Target, a DUF1636 domain-containing protein from Rhodospirillales (possibly a single domain of it): MTHTLFVCTTCKRGPTEAPLGPGLIDDLADAGLPADFQVIGTACMSNCTRPLSVALSAPGKATYMLAEIDPAEDRAALVELAQIYAAKPDGQTKLLERPKAIRRKIIGRIPAQPS

Starting nanobody: EVQLLESGGGLVQAGDSLRLSCAASGRTSSIDVRGWFRQAPGKEREFVAAIWWDVGYPYYADSVKGRFTISRDNAKNTVYLQMNSLKPEDTAIYYCAARDIYRYGRSDRPSGYNYWGQGTQVTVSS

The predicted pose of the binder on its target:
């Protein structure tokens, strides 16, 4: 089963700013994600007004949408969330299980599709 | 698959400019980063420059910042490396590389790339 962390590659804090996603994607390669994770850059997840957009998904598990991710300050919390998520059979996490830094940055959850 | 074909290498004098080209063919819709690496005799392949394809965001090794410019032409499916103010230490085989979105690895390391060209020699005489 492959877990995926999607990172928006086009999100910017302003029209002349560098995009936020590319550096995070590279830094996550060394950050200790679980072995069955991949990181995929994607151009748009329809949250560009609240950069940086990130999503966490796997077959048979809930999908989480996050916004306002800071690539430097939130990276460790994203890795921690990924580890918790990978350990859950259905991917569902309770509020207090989630790293404090990103609890309020989860803006949506799509339930796992029925098997 | 993806094929990469470099061109534009050659022998030049220190201070000269040279432009490398790398044309891609095949199924490139999943390629998110393209880059240039170089390898001098007796040394490991080192990062030169990369560009995140869809957003057009470039970045460079410190040793070439201000002298080299990476750019793209989407219509020709081609990445370029404009090399200005060349020095003898820029002498190397230059390789074009491409990364699939499913590749797990950093874009400033050779291990982050799936596809490689054959290389083109750049020689800078003093």
């Amino acid at each position: 089963m492959t877990h995926t962390l999607f990172v928006c590659t086009t999100c910017k804090r302003g029209p002349t700013e560098a995009p936020l996603g590319p550096g995070l994607i590279d830094d996550l390669a060394d950050a200790g994600l679980p072995a069955d994770f991949q990181v995929i850059g994607t151009a748009c997840m329809s949250n560009c007004t609240r950069p940086l957009s990130v999503a966490l998904s796997a077959p048979g598990k809930a999908t989480y949408m996050l916004a306002e991710i800071d690539p430097a300050e939130d990276r460790a919390a994203l890795v921690e969330l990924a580890q918790i998520y990978a350990a859950k059979p259905d991917g569902q996490t309770k509020l207090l299980e989630r790293p404090k830094a990103i609890r309020r940055k989860i803006i949506g959850r799509i339930p796992a599709q029925p098997s | 698959e993806v094929q990469l074909l470099e061109s534009g290498g050659g022998l030049v004098q220190a201070g000269d400019s040279l432009r490398l080209s790398c044309a891609a063919s095949g199924r490139t819709s999943s390629i998110d980063v393209r880059g240039w690496f170089r390898q001098a005799p007796g040394k490991e392949r080192e990062f030169v420059a990369a560009i995140w394809w869809d957003v057009g965001y470039p970045y460079y090794a410190d040793s070439v910042k201000g002298r080299f410019t990476i750019s793209r032409d989407n219509a020709k499916n081609t990445v370029y490396l404009q090399m200005n103010s060349l020095k003898p230490e820029d002498t190397a085989i230059y390789y074009c590389a491409a990364r699939d979105i499913y590749r797990y690895g950093r874009s400033d390391r050779p291990s982050g790339y799936n596809y490689w060209g054959q290389g083109t020699q750049v020689t800078v005489s003093s």

The site on the target spans a helix (Pro22 to Asp30), a strand (Phe37 to Gly41) and loop residues Thr9, Thr10, Ala18 and Pro19. The nanobody's CDR2 covers the prolines and Ile25, while CDR3 meets the acidic Asp26, Asp27 and Asp30 and reaches the strand. Numbering is sequential along each chain, with no antibody scheme applied.

All structures and outcomes here come from a prediction model, and no binding has been measured. Each variant is compared with the parent, the best design up to that point.

The first variant, Y57S, Y59G and R99K, is predicted to be neutral. Ser57 only grazes the target prolines that Tyr57 covers, and the binder gives up both Tyr59's hydrogen bond and Arg99's salt bridge to target Asp26. A new salt bridge from binder Arg106 to Asp30 may compensate. The parent is kept.

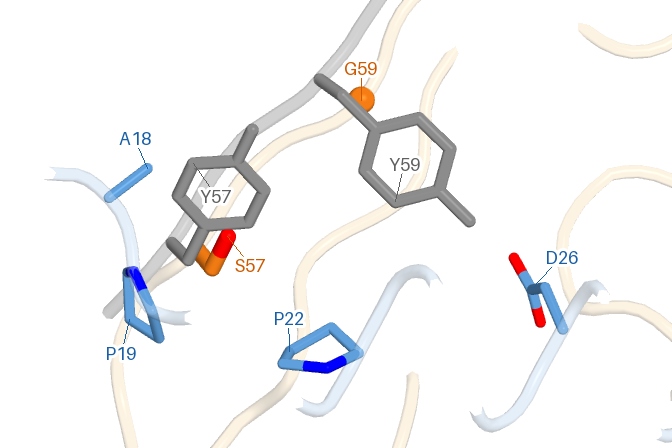
Y57S and Y59G beside Ala18, Pro19, Pro22 and Asp26, with old side chains in gray, new ones in orange and target residues in blue. Only one of the repeated predictions is pictured each time, with dashes for its possible hydrogen bonds; the text follows the consensus of the predictions, so the two can differ.

With R106N and S107K, the nanobody is far less likely to bind, by the model, and has no reliable placement. In the parent, Arg106 pairs with target Asp27, and Ser107 hydrogen bonds to Asp26 through both backbone and side chain. Asparagine lacks the charge and lysine may not fit the serine's space, so either could be responsible.

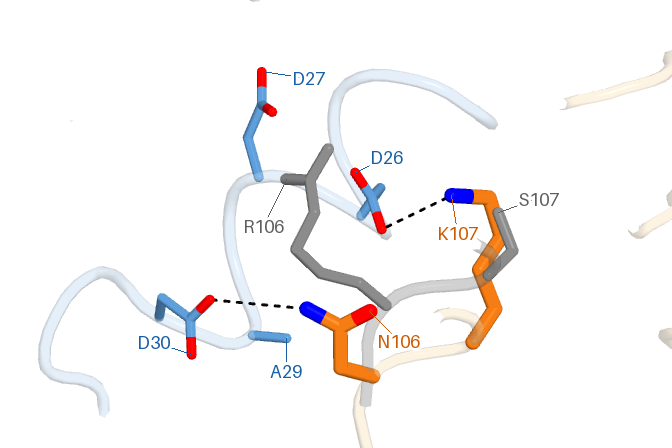
R106N and S107K near target Asp26, Asp27, Ala29 and Asp30.

The combination W52F, Y57F and R99M is predicted to be strongly deleterious, leaving the binding mode uncertain. It trims the rings lying on target Ala18, Pro19, Pro22 and Ile25, and puts an uncharged residue in place of Arg99, a partner of Asp26. These effects cannot be separated here.

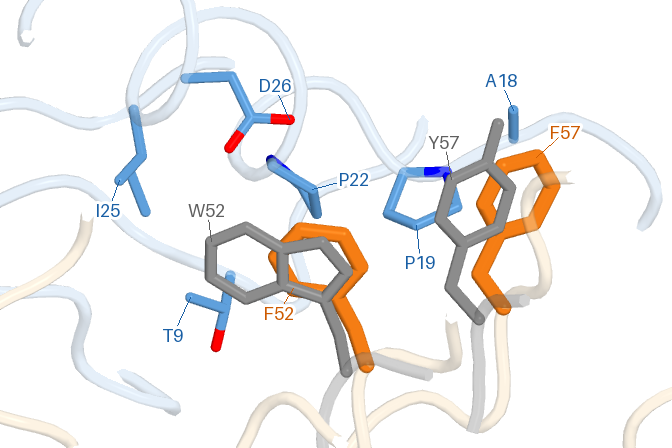
W52F and Y57F with target Ala18, Pro19, Pro22 and Ile25.

V55I with Y102F is expected to give a stronger binder, and becomes the parent. Val55 touches target Thr10 and Pro19, whereas the larger Ile55 rests on Thr9. Phe102 keeps the tyrosine's contact with Gln38 but not with Ile40. Both mutations add hydrophobicity, which may help, though the contacts show no obvious gain.

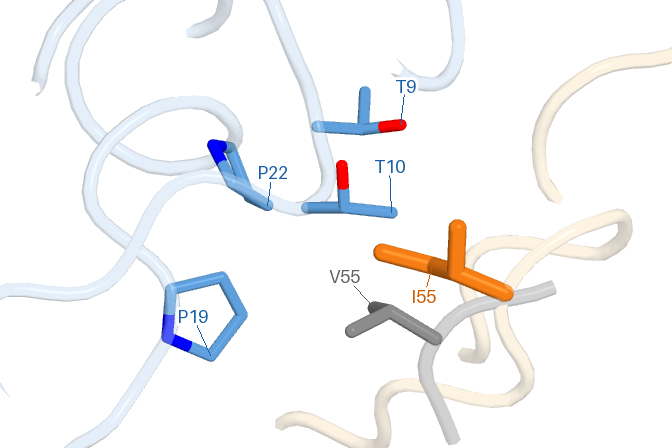
V55I among target Thr9, Thr10, Pro19 and Pro22.

A variant carrying I55H, Y104F and D108Y is much less likely to bind, by the model, which cannot place it with confidence. It sets a polar ring where Ile55 meets target Thr9 and removes the hydroxyl of Tyr104, a hydrogen bond partner of the Ala29 backbone. Any relief from losing binder Asp108, which sits near the like-charged Asp26, is apparently outweighed.

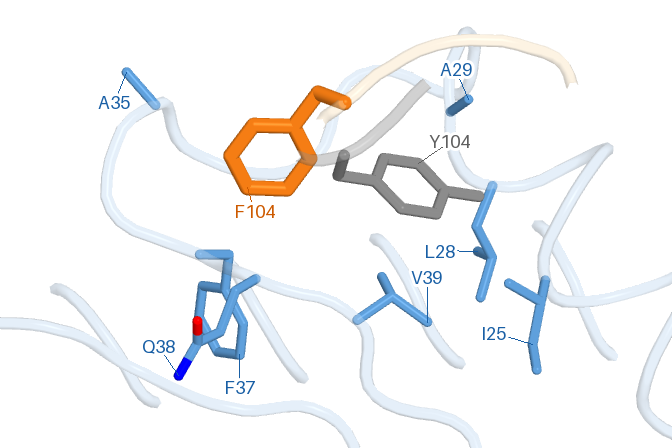
Y104F beside target Leu28, Ala29 and Val39.

Together, I55V and R109N are predicted to be deleterious. The restored valine still touches target Thr9, along with Thr10, but Asn109 cannot replace the arginine's salt bridge to Asp30. Binder Arg106 also loses a hydrogen bond to the Asp26 backbone, although Trp52 gains contact with Asp26. Either the smaller side chain or the lost charge could account for the decline.

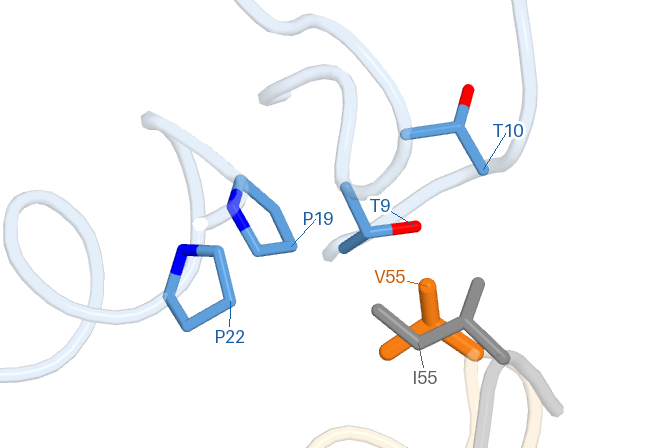
I55V near target Thr9, Thr10 and Pro19.

F102W plus R106K is expected to make a weaker binder. Trp102 keeps target Gln38 and also reaches Thr2. Lys106 retains the salt bridge to Asp27 but neither lies against Asp26 nor bonds to its backbone, and binder Arg109 lets go of Asp30. Charge alone may be a poor substitute for arginine's broad guanidinium group.

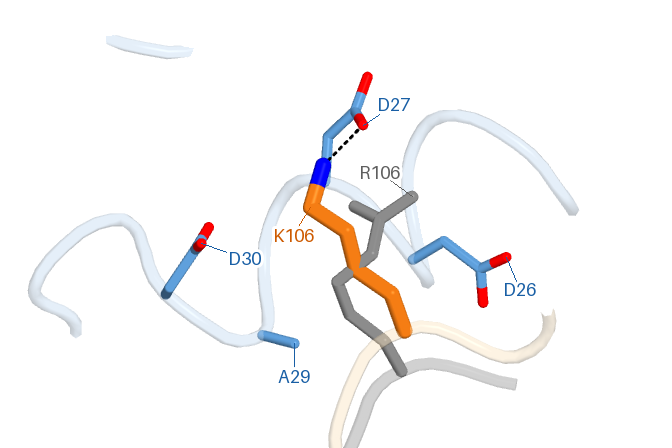
R106K facing target Asp26, Asp27 and Asp30.

The pair I101K and Y104T is predicted to be beneficial and is carried forward. Ile101 lies on target Ile40, and Tyr104 on Leu28, Ala29 and Val39, but their replacements make only glancing contact. Hydrogen bonds from binder positions 104 and 106 to the helix backbone also disappear. The contacts do not explain the gain, though extra positive charge may suit this acidic target.

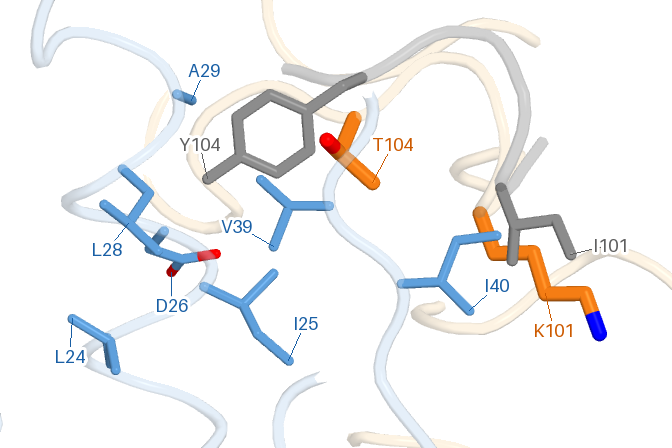
I101K and Y104T near target Leu28, Ala29, Val39 and Ile40.

Introducing W52H, Y57S and R106Y makes binding far less likely, by the model, and no dependable complex emerges. Smaller, more polar residues replace the rings over target Pro19, Pro22 and Ile25, while tyrosine cannot form a salt bridge with Asp27. Since Y57S is tolerated in the first variant, the other mutations or their combination are the likelier cause.

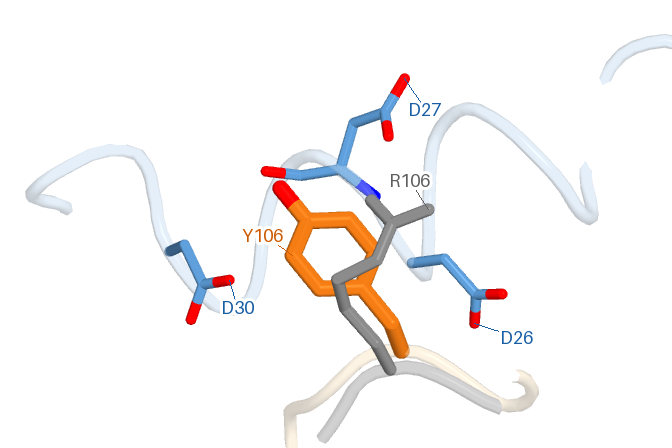
R106Y, overlaid on the parent's pose, with target Asp26, Asp27 and Asp30.

The variant with D32E, Y59L and R99K is expected to be a stronger binder and takes over as parent. In CDR1, Asp32 has no lasting contact, while the longer Glu32 hydrogen bonds to the backbone of target Gly41, a plausible source of the gain. Leu59 brushes Asp26, which Tyr59 no longer holds, and binder Thr104 settles on Ala29. The improvement comes even though positions 99 and 109 lose their salt bridges and binder Asp108 approaches Asp26.

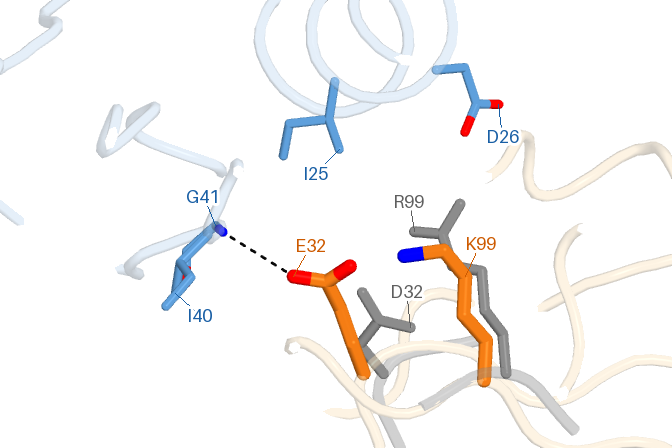
D32E and R99K with target Ile25, Asp26, Ile40 and Gly41.

For Y57H with R106P, the predicted effect is severely deleterious, with no trustworthy binding mode. Histidine offers less surface than tyrosine to target Ala18, Pro19 and Pro22. Proline cannot pair with Asp27, and it constrains the CDR3 backbone right beside Ser107, which may disturb the grip on Asp26.

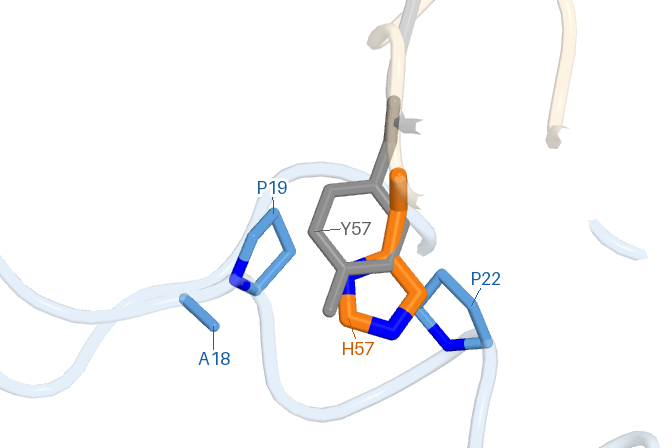
Y57H over target Ala18, Pro19 and Pro22.

W52F and Y57F, this time as a pair, are expected to yield a weaker binder. The phenylalanines touch the same target residues as the original rings, and binder Arg109 regains Asp30. The contacts therefore leave the decline unexplained, though smaller side chains may cover the prolines and Ile25 less fully.

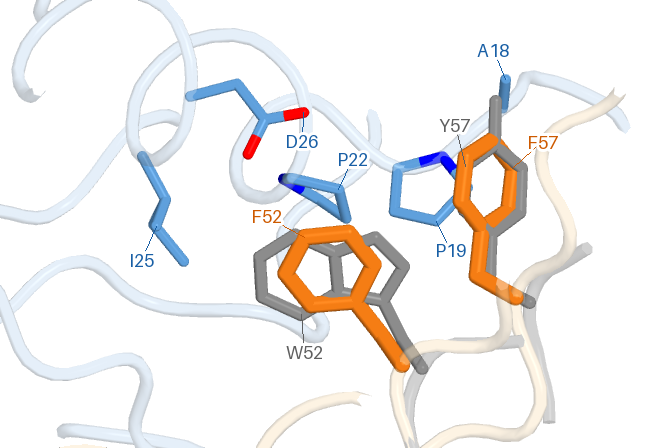
W52F and Y57F against target Ala18, Pro19, Pro22 and Ile25.

By the model, F102I with G105L is less likely to bind. Phe102 lies across target Gln38 and Ile40 in this parent, and Ile102 hardly reaches either. Leu105, like the glycine, only skims Asp26 and Ala29. Binder Thr104 and Arg106 gain hydrogen bonds to the target backbone, but these apparently do not offset the loss of the ring or of glycine's flexibility.

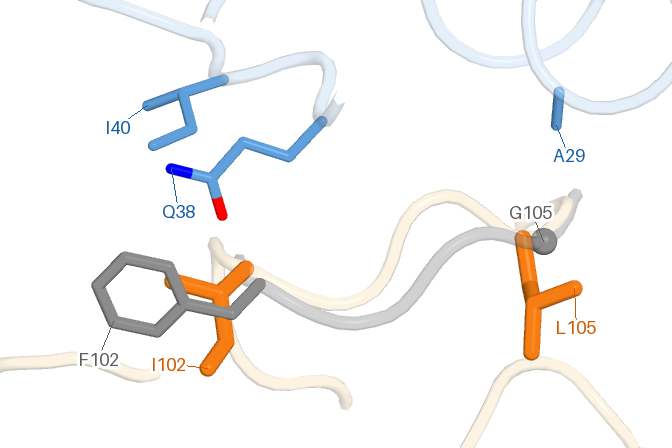
F102I and G105L near target Ala29, Gln38 and Ile40.

The mutations K101D, T104W and R106L are predicted to be highly deleterious, and the nanobody's position becomes uncertain. Asp101 brings negative charge near target Val39 and Ile40, Trp104 adds bulk at Ala29, and Leu106 removes the salt bridge to Asp27. CDR3 as a whole becomes more negative, probably a poor match for the acidic helix.

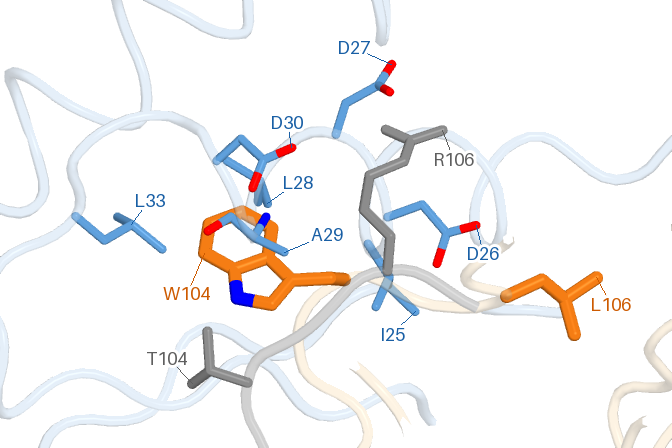
T104W and R106L, overlaid on the parent's pose, with target Asp26, Asp27, Ala29 and Asp30.

T104S with D108E is predicted to be neutral, so the parent stays. Ser104 has less contact with target Ala29 than threonine does, and Glu108 remains close to the like-charged Asp26. Binder Arg106 recovers its bond to the Asp26 backbone and Arg109 its salt bridge to Asp30, without a net benefit.

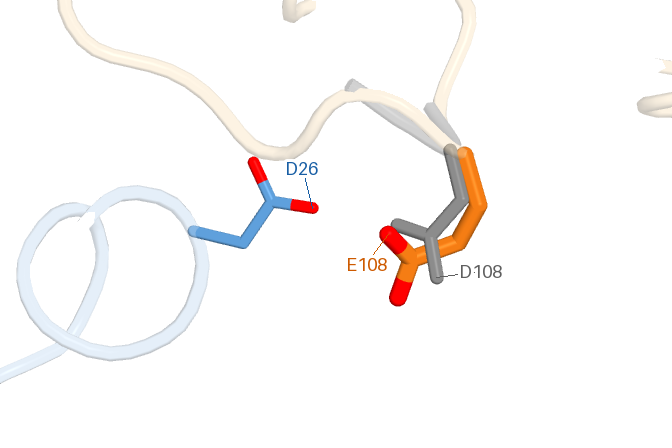
D108E next to target Asp26.

The best design overall carries D32E, V55I, Y59L, R99K, I101K, Y102F and Y104T. It is expected to be a much stronger binder than the starting nanobody, and its interface is modelled with confidence.

Final nanobody: EVQLLESGGGLVQAGDSLRLSCAASGRTSSIEVRGWFRQAPGKEREFVAAIWWDIGYPLYADSVKGRFTISRDNAKNTVYLQMNSLKPEDTAIYYCAAKDKFRTGRSDRPSGYNYWGQGTQVTVSS

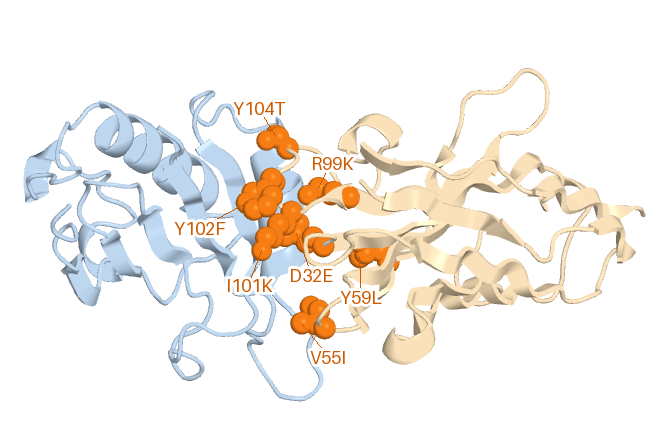
The final complex, with the target in pale blue, the binder in pale orange and side chains that differ from the start as orange spheres.

On this target, the predictions favor large aromatics over the prolines and Ile25 (binder Trp52 and Tyr57), an aliphatic residue by Thr9 and Pro19 (Ile55), and a phenyl ring on Gln38 and Ile40 (Phe102). At the acidic helix they favor Arg106 paired with Asp27, Ser107 bonded to Asp26, and a small residue at 104 against Ala29. Glu32 reaching the Gly41 backbone and lysine at 101 also accompany gains, while salt bridges from positions 99 and 109 appear dispensable.

The predictions argue against shrinking both CDR2 rings, making CDR3 more negative and, most consistently, replacing Arg106. Every variant that changes this arginine fares worse, and all that remove its charge fare far worse. Because mutations always come in groups, these preferences are inferred rather than isolated.